# Side-chain substitutions in a minibinder against a KTSC domain-containing protein

The target was a KTSC domain-containing protein from Hyphomicrobiales.

Target sequence: MPSHLIKRTDYDPETRTLSVWLVTSENRYDYDDVPPETYAAFRRAFSKGRFFNRHIRDRFRFRVSRPG

Starting binder sequence: EIEIKAKRDIKNKKLTVTVGDETKTYDFEYEGNVSFTYDKDKATLSMFLDGEYIGRMYIAKDQDLSEKDIMDAIDIHIDGLYDILEDRENQ

The predicted pose of the binder on its target:
Amino acid sequence: MPSHLIKRTDYDPETRTLSVWLVTSENRYDYDDVPPETYAAFRRAFSKGRFFNRHIRDRFRFRVSRPG
Amino acid sequence: EIEIKAKRDIKNKKLTVTVGDETKTYDFEYEGNVSFTYDKDKATLSMFLDGEYIGRMYIAKDQDLSEKDIMDAIDIHIDGLYDILEDRENQ
């Protein structure tokens, strides 16, 4: 089954931050120092979940950003 | 130090993860045993299948993480495990 945990993603090219929202949490997870070319490849990936797990999840450090 | 416990209920296809006082149960169709370690000094959350390393997540070192924060990161690991296992099945 493809991943269903990731609800939404967004990318800020000025800060190189990839933001990921999970279905089960109101928190946002901000991945640091994600190159623009990596984000472009992620957007075009046939399976975004597999791309995330292969190229982002265990390579870039993230912060938890809480609403409020 | 944060203790992470993972119990597989293979019969009912469930995985129950406990991080301190936080507990969460997942539908989990694969039969392998899963374990997690959190290295607080390196801010690294690692996942193992049947004792074999299968994945790692790096969390910001300057953030104080709650048990809930670690549980939320485990959600991401469990999501990634499905993709990794699916890749192995397609080999």

All structures and binding effects described here were predicted by computation, and none was measured.

## The binder helix and the loop before it

Step 1 put serine in place of Asp75 in the binder helix, and predicted affinity was essentially unchanged. Aspartate had hydrogen-bonded to target Thr24, which the shorter serine only grazed, so that bond appeared dispensable. The starting design remained the parent sequence.

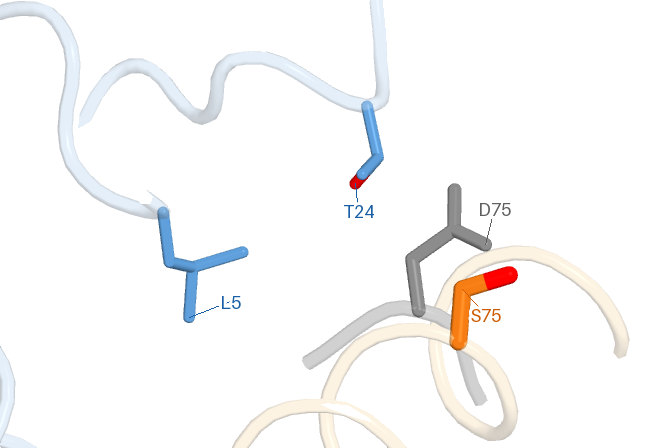
Serine (orange) in place of binder Asp75 (gray), with target Leu5 and Thr24 in blue. Only one of the repeated predictions is pictured each time, with dashes for its possible hydrogen bonds; the description keeps to bonds found in a majority of the models.

With lysine in place of Gln63 in the binder loop, step 2 lowered predicted affinity and was discarded. Glutamine had rested against target Arg63 and Val64 and hydrogen-bonded to the Val64 backbone. The variant could not be placed reliably, so repulsion between lysine and target Arg63 was only a possible explanation.

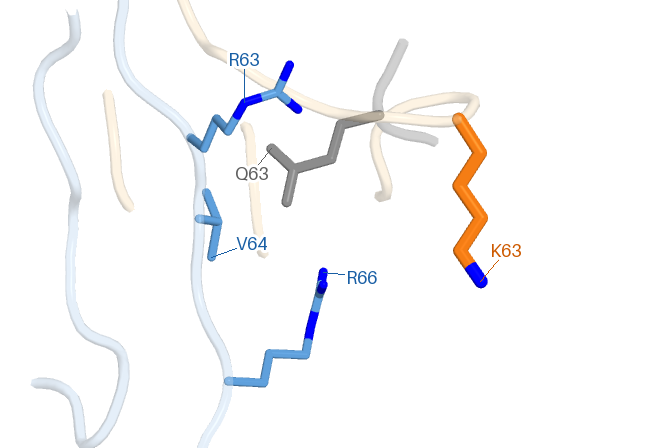
Lysine in place of binder Gln63, overlaid on the earlier pose, with target Arg63, Val64 and Arg66.

Step 3 tried tryptophan in place of Tyr82 in the helix, and the modelled interface neither improved nor deteriorated. Tyrosine had touched target Met1 and Pro2 and hydrogen-bonded to the Met1 backbone. Tryptophan made no consistent contact, suggesting that these interactions contributed little. Tyrosine was retained.

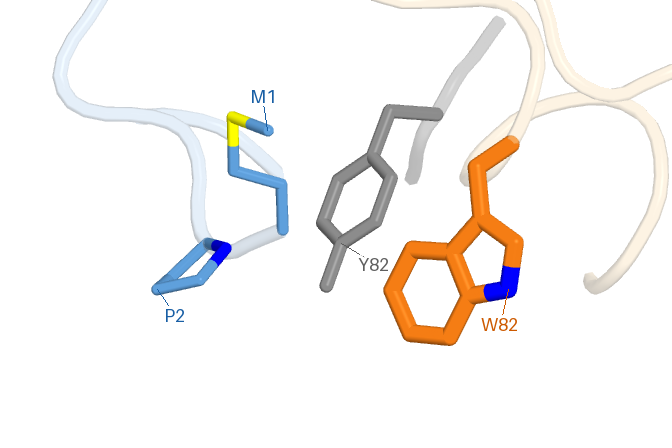
Tryptophan in place of binder Tyr82, with target Met1 and Pro2.

In step 4, tryptophan in place of Ile59 in the loop increased predicted affinity. Both residues lay against target Phe62 and made a backbone hydrogen bond to target Arg61. Nearby, however, binder Arg56 gained packing and a hydrogen bond with target Asp58, and binder Tyr58 bonded to the backbone of target Arg59. The large indole ring may have settled the adjoining strand against the target, although some helix contacts were lost. This variant became the parent sequence.

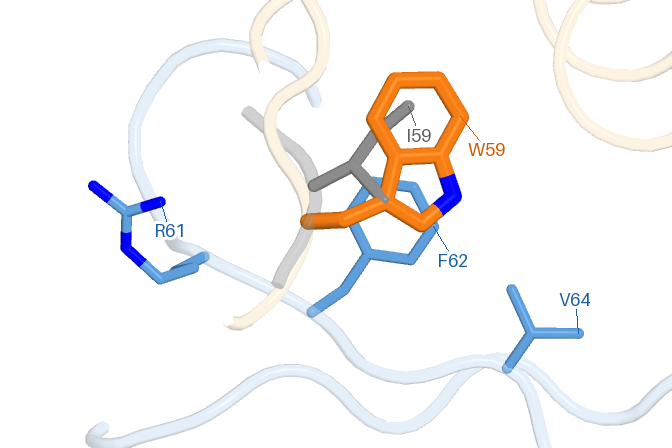
Tryptophan in place of binder Ile59, with target Arg61, Phe62 and Val64.

Glutamate in place of Asp69 in the helix followed in step 5, and the modelled interface improved. The salt bridge to target Arg66 persisted, joined by a hydrogen bond to target Asn27. One extra methylene group probably let the carboxylate reach both partners. Binder Leu65 also gained contact with target Val64, and Glu69 was carried forward.

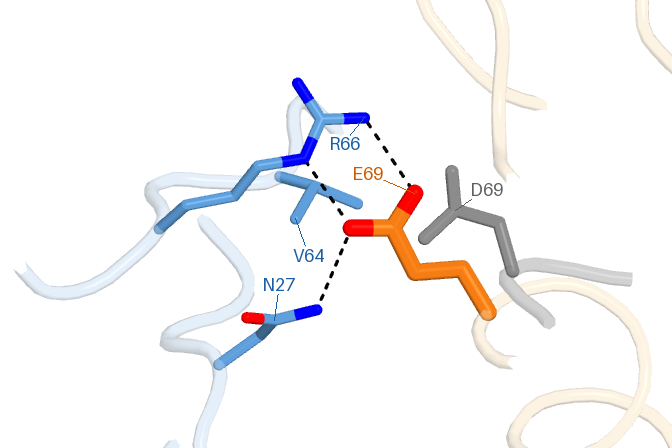
Glutamate in place of binder Asp69, with target Asn27, Val64 and Arg66.

## The target's amino terminus and the strand pairing

Step 6 introduced isoleucine in place of Tyr30, in another binder loop, and predicted affinity decreased. Tyrosine had only brushed target Met1, and isoleucine had no stable partner, so direct contacts explained little. Losses elsewhere, including the bond from binder Trp59 to target Arg61, suggested an indirect effect. The substitution was dropped.

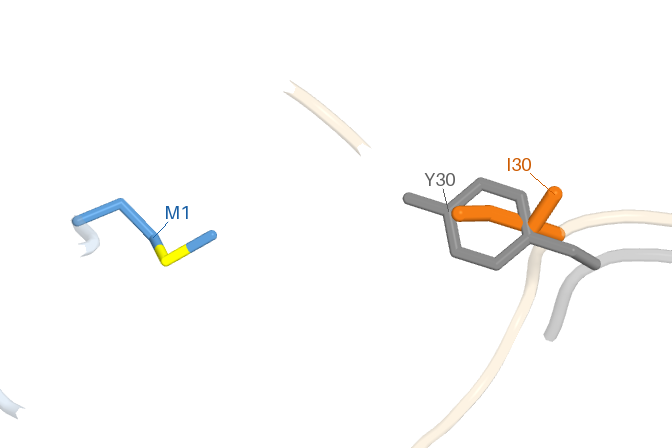
Isoleucine in place of binder Tyr30, with target Met1.

Step 7 combined glutamine in place of Met57 in the binder strand with isoleucine in place of Asp79 in the helix. The variant was expected to be a weaker binder and was set aside. Glutamine kept methionine's contact with target Arg57 but lost that with Phe62, an aromatic ring suited to a nonpolar partner. Isoleucine still met target Leu5 but could not reproduce aspartate's hydrogen bond to Ser3. Either loss could have been responsible.

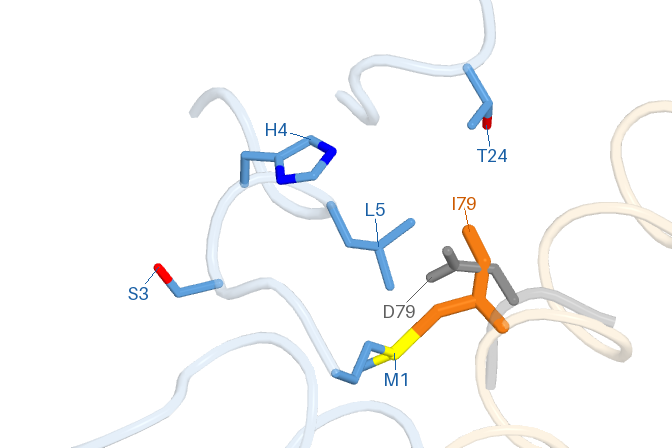
Isoleucine in place of binder Asp79, with target Met1, Ser3, His4, Leu5 and Thr24.

With proline in place of Trp59 in step 8, predicted affinity was much lower. Contacts with target Arg61 and Phe62 survived, but the interactions that binder Arg56 and Tyr58 had gained in step 4 disappeared. This supported the idea that tryptophan positioned its neighbours in a way that neither isoleucine nor the small, rigid proline could. Trp59 stayed.

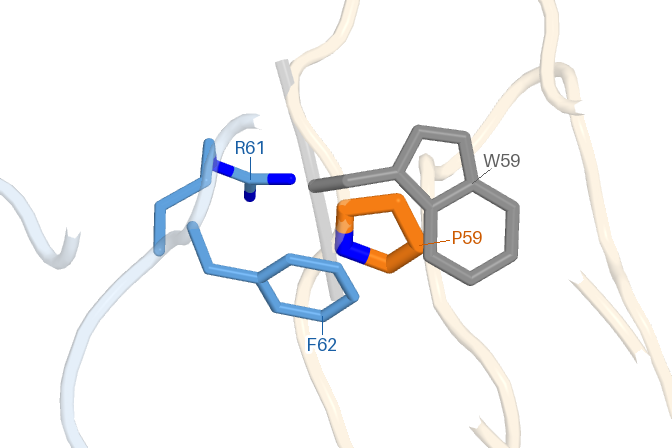
Proline in place of binder Trp59, with target Arg61 and Phe62.

Step 9 repeated tryptophan in place of Tyr82 on the current parent sequence, and predicted affinity again held level. Packing against target Met1 and Pro2 dwindled to a glancing contact with Met1, at no evident cost. The substitution was not adopted.

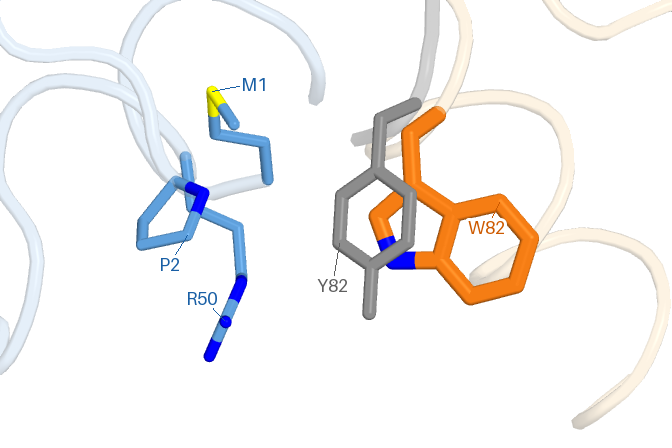
Tryptophan in place of binder Tyr82, with target Met1, Pro2 and Arg50.

When step 10 put tryptophan in place of Arg56 in the strand, the modelled interface deteriorated sharply. Tryptophan still lay against target Asp58 but lacked arginine's hydrogen bond to that residue's backbone. A flexible, positively charged donor probably suited this acidic site better than a bulky ring, and arginine was kept.

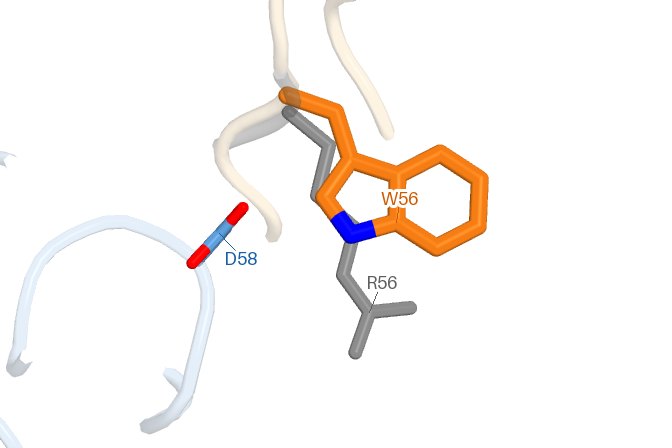
Tryptophan in place of binder Arg56, with target Asp58.

Asparagine in place of Asp64 in the loop left predicted affinity about the same in step 11. Both residues made a backbone hydrogen bond to target Arg66, so the negative charge seemed unnecessary. The parent sequence was unchanged.

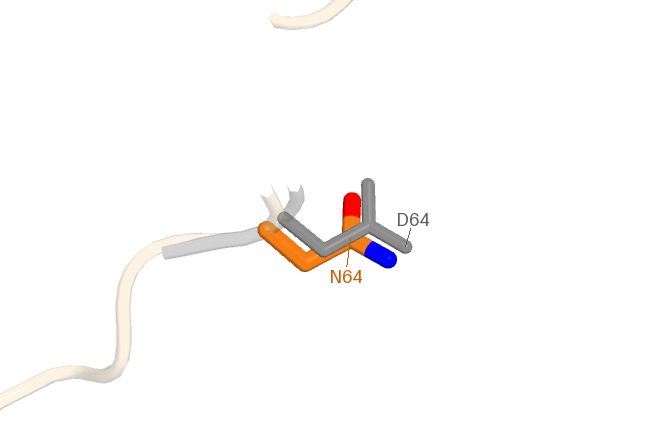
Asparagine in place of binder Asp64, with no target residue near enough to be drawn.

Step 12 put alanine in place of both Met57 and Gln63, and predicted affinity decreased greatly. Methionine had packed against target Arg57 and Phe62, and glutamine against target Arg63 and Val64. Methyl groups would offer far less surface, but the variant's position on the target was uncertain and the two effects could not be separated. Neither substitution was kept.

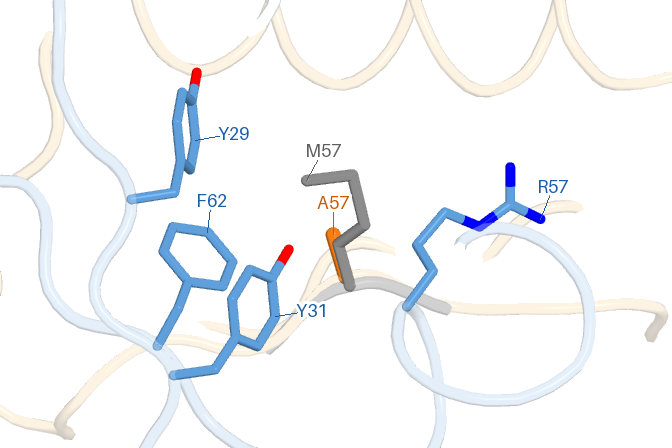
Alanine in place of binder Met57, overlaid on the earlier pose, with target Tyr29, Tyr31, Arg57 and Phe62.

## The helix face and the neighbouring loop and strand

Step 13 paired tyrosine in place of Asp79 with leucine in place of Asp83, both in the helix, and predicted affinity was higher. Tyrosine stayed against target Leu5 without the bond to Ser3. Leucine gave up a salt bridge to target Arg50 and hydrogen bonds to Asn53 and Arg54, resting against target Gly49 and Arg50. Burying carboxylates costs them their bound water, so less polar residues may have covered this surface more cheaply. Both entered the parent sequence, their separate contributions unknown.

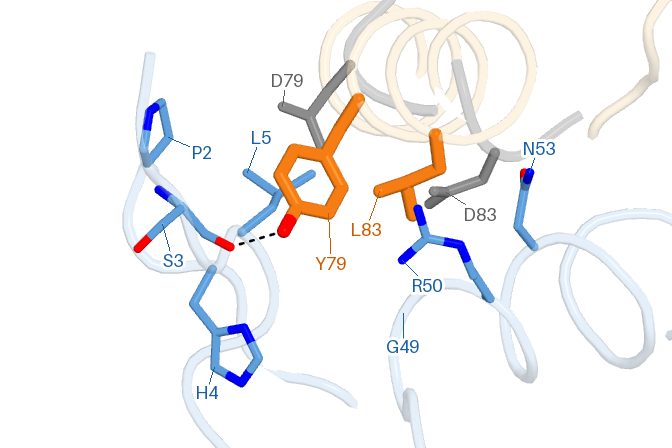
Tyrosine and leucine in place of binder Asp79 and Asp83, with target residues including Ser3, Leu5, Gly49, Arg50 and Asn53.

In step 14, alanine in place of Gln63 alone gave what was expected to be a much weaker binder. Packing against target Arg63 and Val64 vanished, along with the hydrogen bond to the Val64 backbone, and binder Asp64 lost its bond to target Arg66. Glutamine apparently anchored the loop as neither alanine nor lysine could, and it was retained.

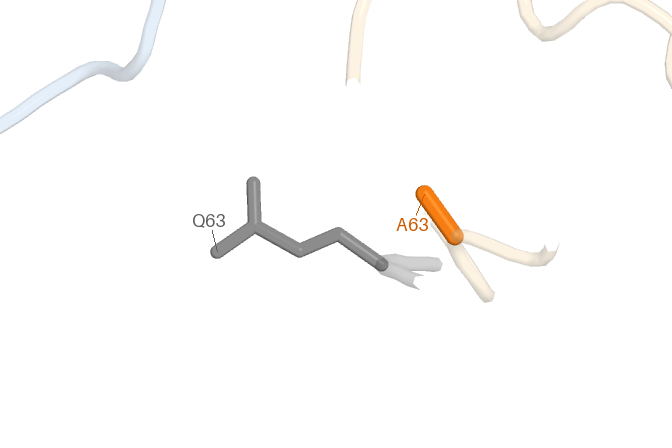
Alanine in place of binder Gln63, with the previous binder overlaid on the new pose and no target residue near enough to be drawn.

Step 15 brought leucine in place of Glu69 and serine in place of Leu83, and the modelled interface deteriorated markedly. Leu69 touched target Val64 but could not replace the polar links to Asn27 and Arg66. Ser83 scarcely reached target Gly49, Arg50 and Asn53. The helix thus lost charge pairing at one site and nonpolar packing at another, and either might have dominated. Both substitutions were rejected.

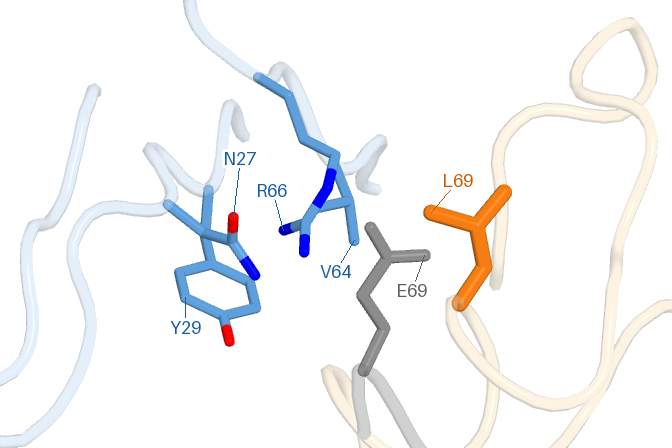
Leucine in place of binder Glu69, with target Asn27, Tyr29, Val64 and Arg66.

With aspartate in place of Ile76 in the middle of the helix, predicted affinity decreased steeply in step 16. Isoleucine had nestled against target Leu5, Leu22 and Arg57. Of these, aspartate kept only Leu22, while forming hydrogen bonds to target Thr24, Ser25, Asn27 and Tyr29. The new bonds presumably could not repay the lost packing and the cost of burying a charge. Ile76 remained.

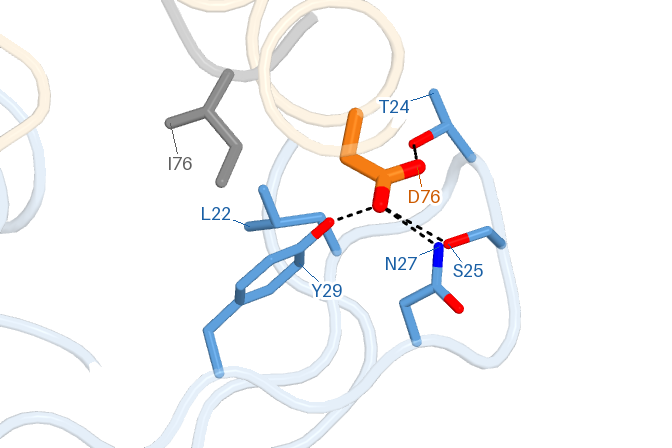
Aspartate in place of binder Ile76, with the previous binder overlaid on the new pose, beside target Leu22, Thr24, Ser25, Asn27 and Tyr29.

Step 17 tested asparagine in place of Arg56, and predicted affinity was far lower. The short amide only skimmed target Arg57 and Asp58 and made no hydrogen bond to the Asp58 backbone. Together with step 10, this suggested that neither polarity nor bulk could replace arginine's reach and charge. The parent sequence kept Arg56.

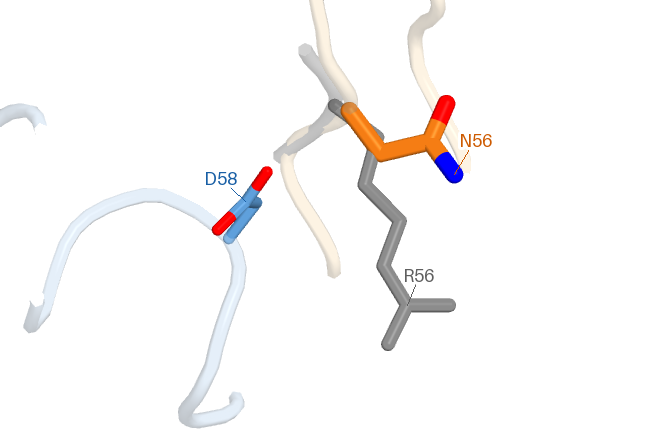
Asparagine in place of binder Arg56, with target Asp58.

Step 18 restored two starting residues, isoleucine in place of Trp59 and aspartate in place of Tyr79, and the modelled interface deteriorated greatly. They still touched target Phe62 and Leu5, respectively. However, binder Arg56 lost its packing against target Asp58, and binder Tyr58 lost its bonds to the backbone of target Arg59 and Arg61. These losses echoed step 8, although the returning charge at position 79 may also have mattered. Neither reversion was kept.

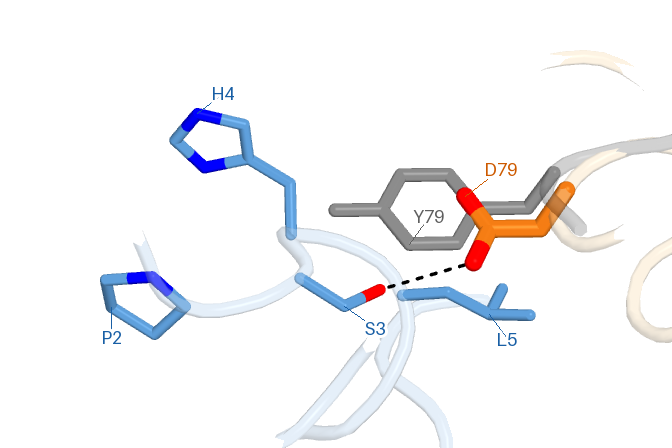
Aspartate in place of binder Tyr79, with target Pro2, Ser3, His4 and Leu5.

## The interface as a whole

The best design was the parent sequence established in step 13, carrying Trp59, Glu69, Tyr79 and Leu83. Its complex was modelled with confidence, and its predicted affinity was much higher than that of the starting design.

Final binder sequence: EIEIKAKRDIKNKKLTVTVGDETKTYDFEYEGNVSFTYDKDKATLSMFLDGEYIGRMYWAKDQDLSEKEIMDAIDIHIYGLYLILEDRENQ

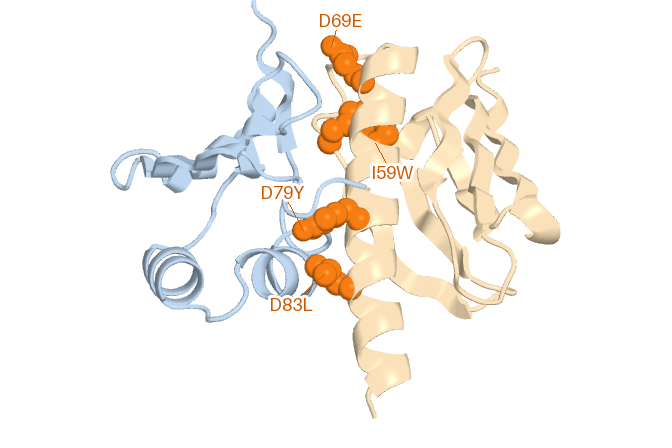
The final complex, with the target in pale blue, the binder in pale orange and side chains that differ from the start as orange spheres.

The predictions favored a binder whose strand and loop followed the target from Arg57 to Arg66, with binder Tyr58 and Ala60 pairing backbone to backbone with target Phe62. Along this stretch they preferred a long, positive arginine at binder position 56, a large aromatic tryptophan at 59, and glutamine at 63 to bond to the target backbone. Binder Met57 supplied nonpolar packing, though it was never changed alone.

On the binder helix, the predictions favored glutamate at 69 to reach target Asn27 and Arg66, hydrophobic isoleucine at 76 against target Leu5 and Leu22, and tyrosine at 79 together with leucine at 83 over a pair of aspartates. Binder positions 64, 75 and 82 tolerated the substitutions tried.

The changes to avoid, on these predictions, were putting a carboxylate at binder position 76, replacing Arg56 or Gln63, shrinking Trp59, and exchanging the outlying Tyr30 for isoleucine. Extra hydrogen bonds were no guarantee of higher predicted affinity when they came at the expense of hydrophobic packing.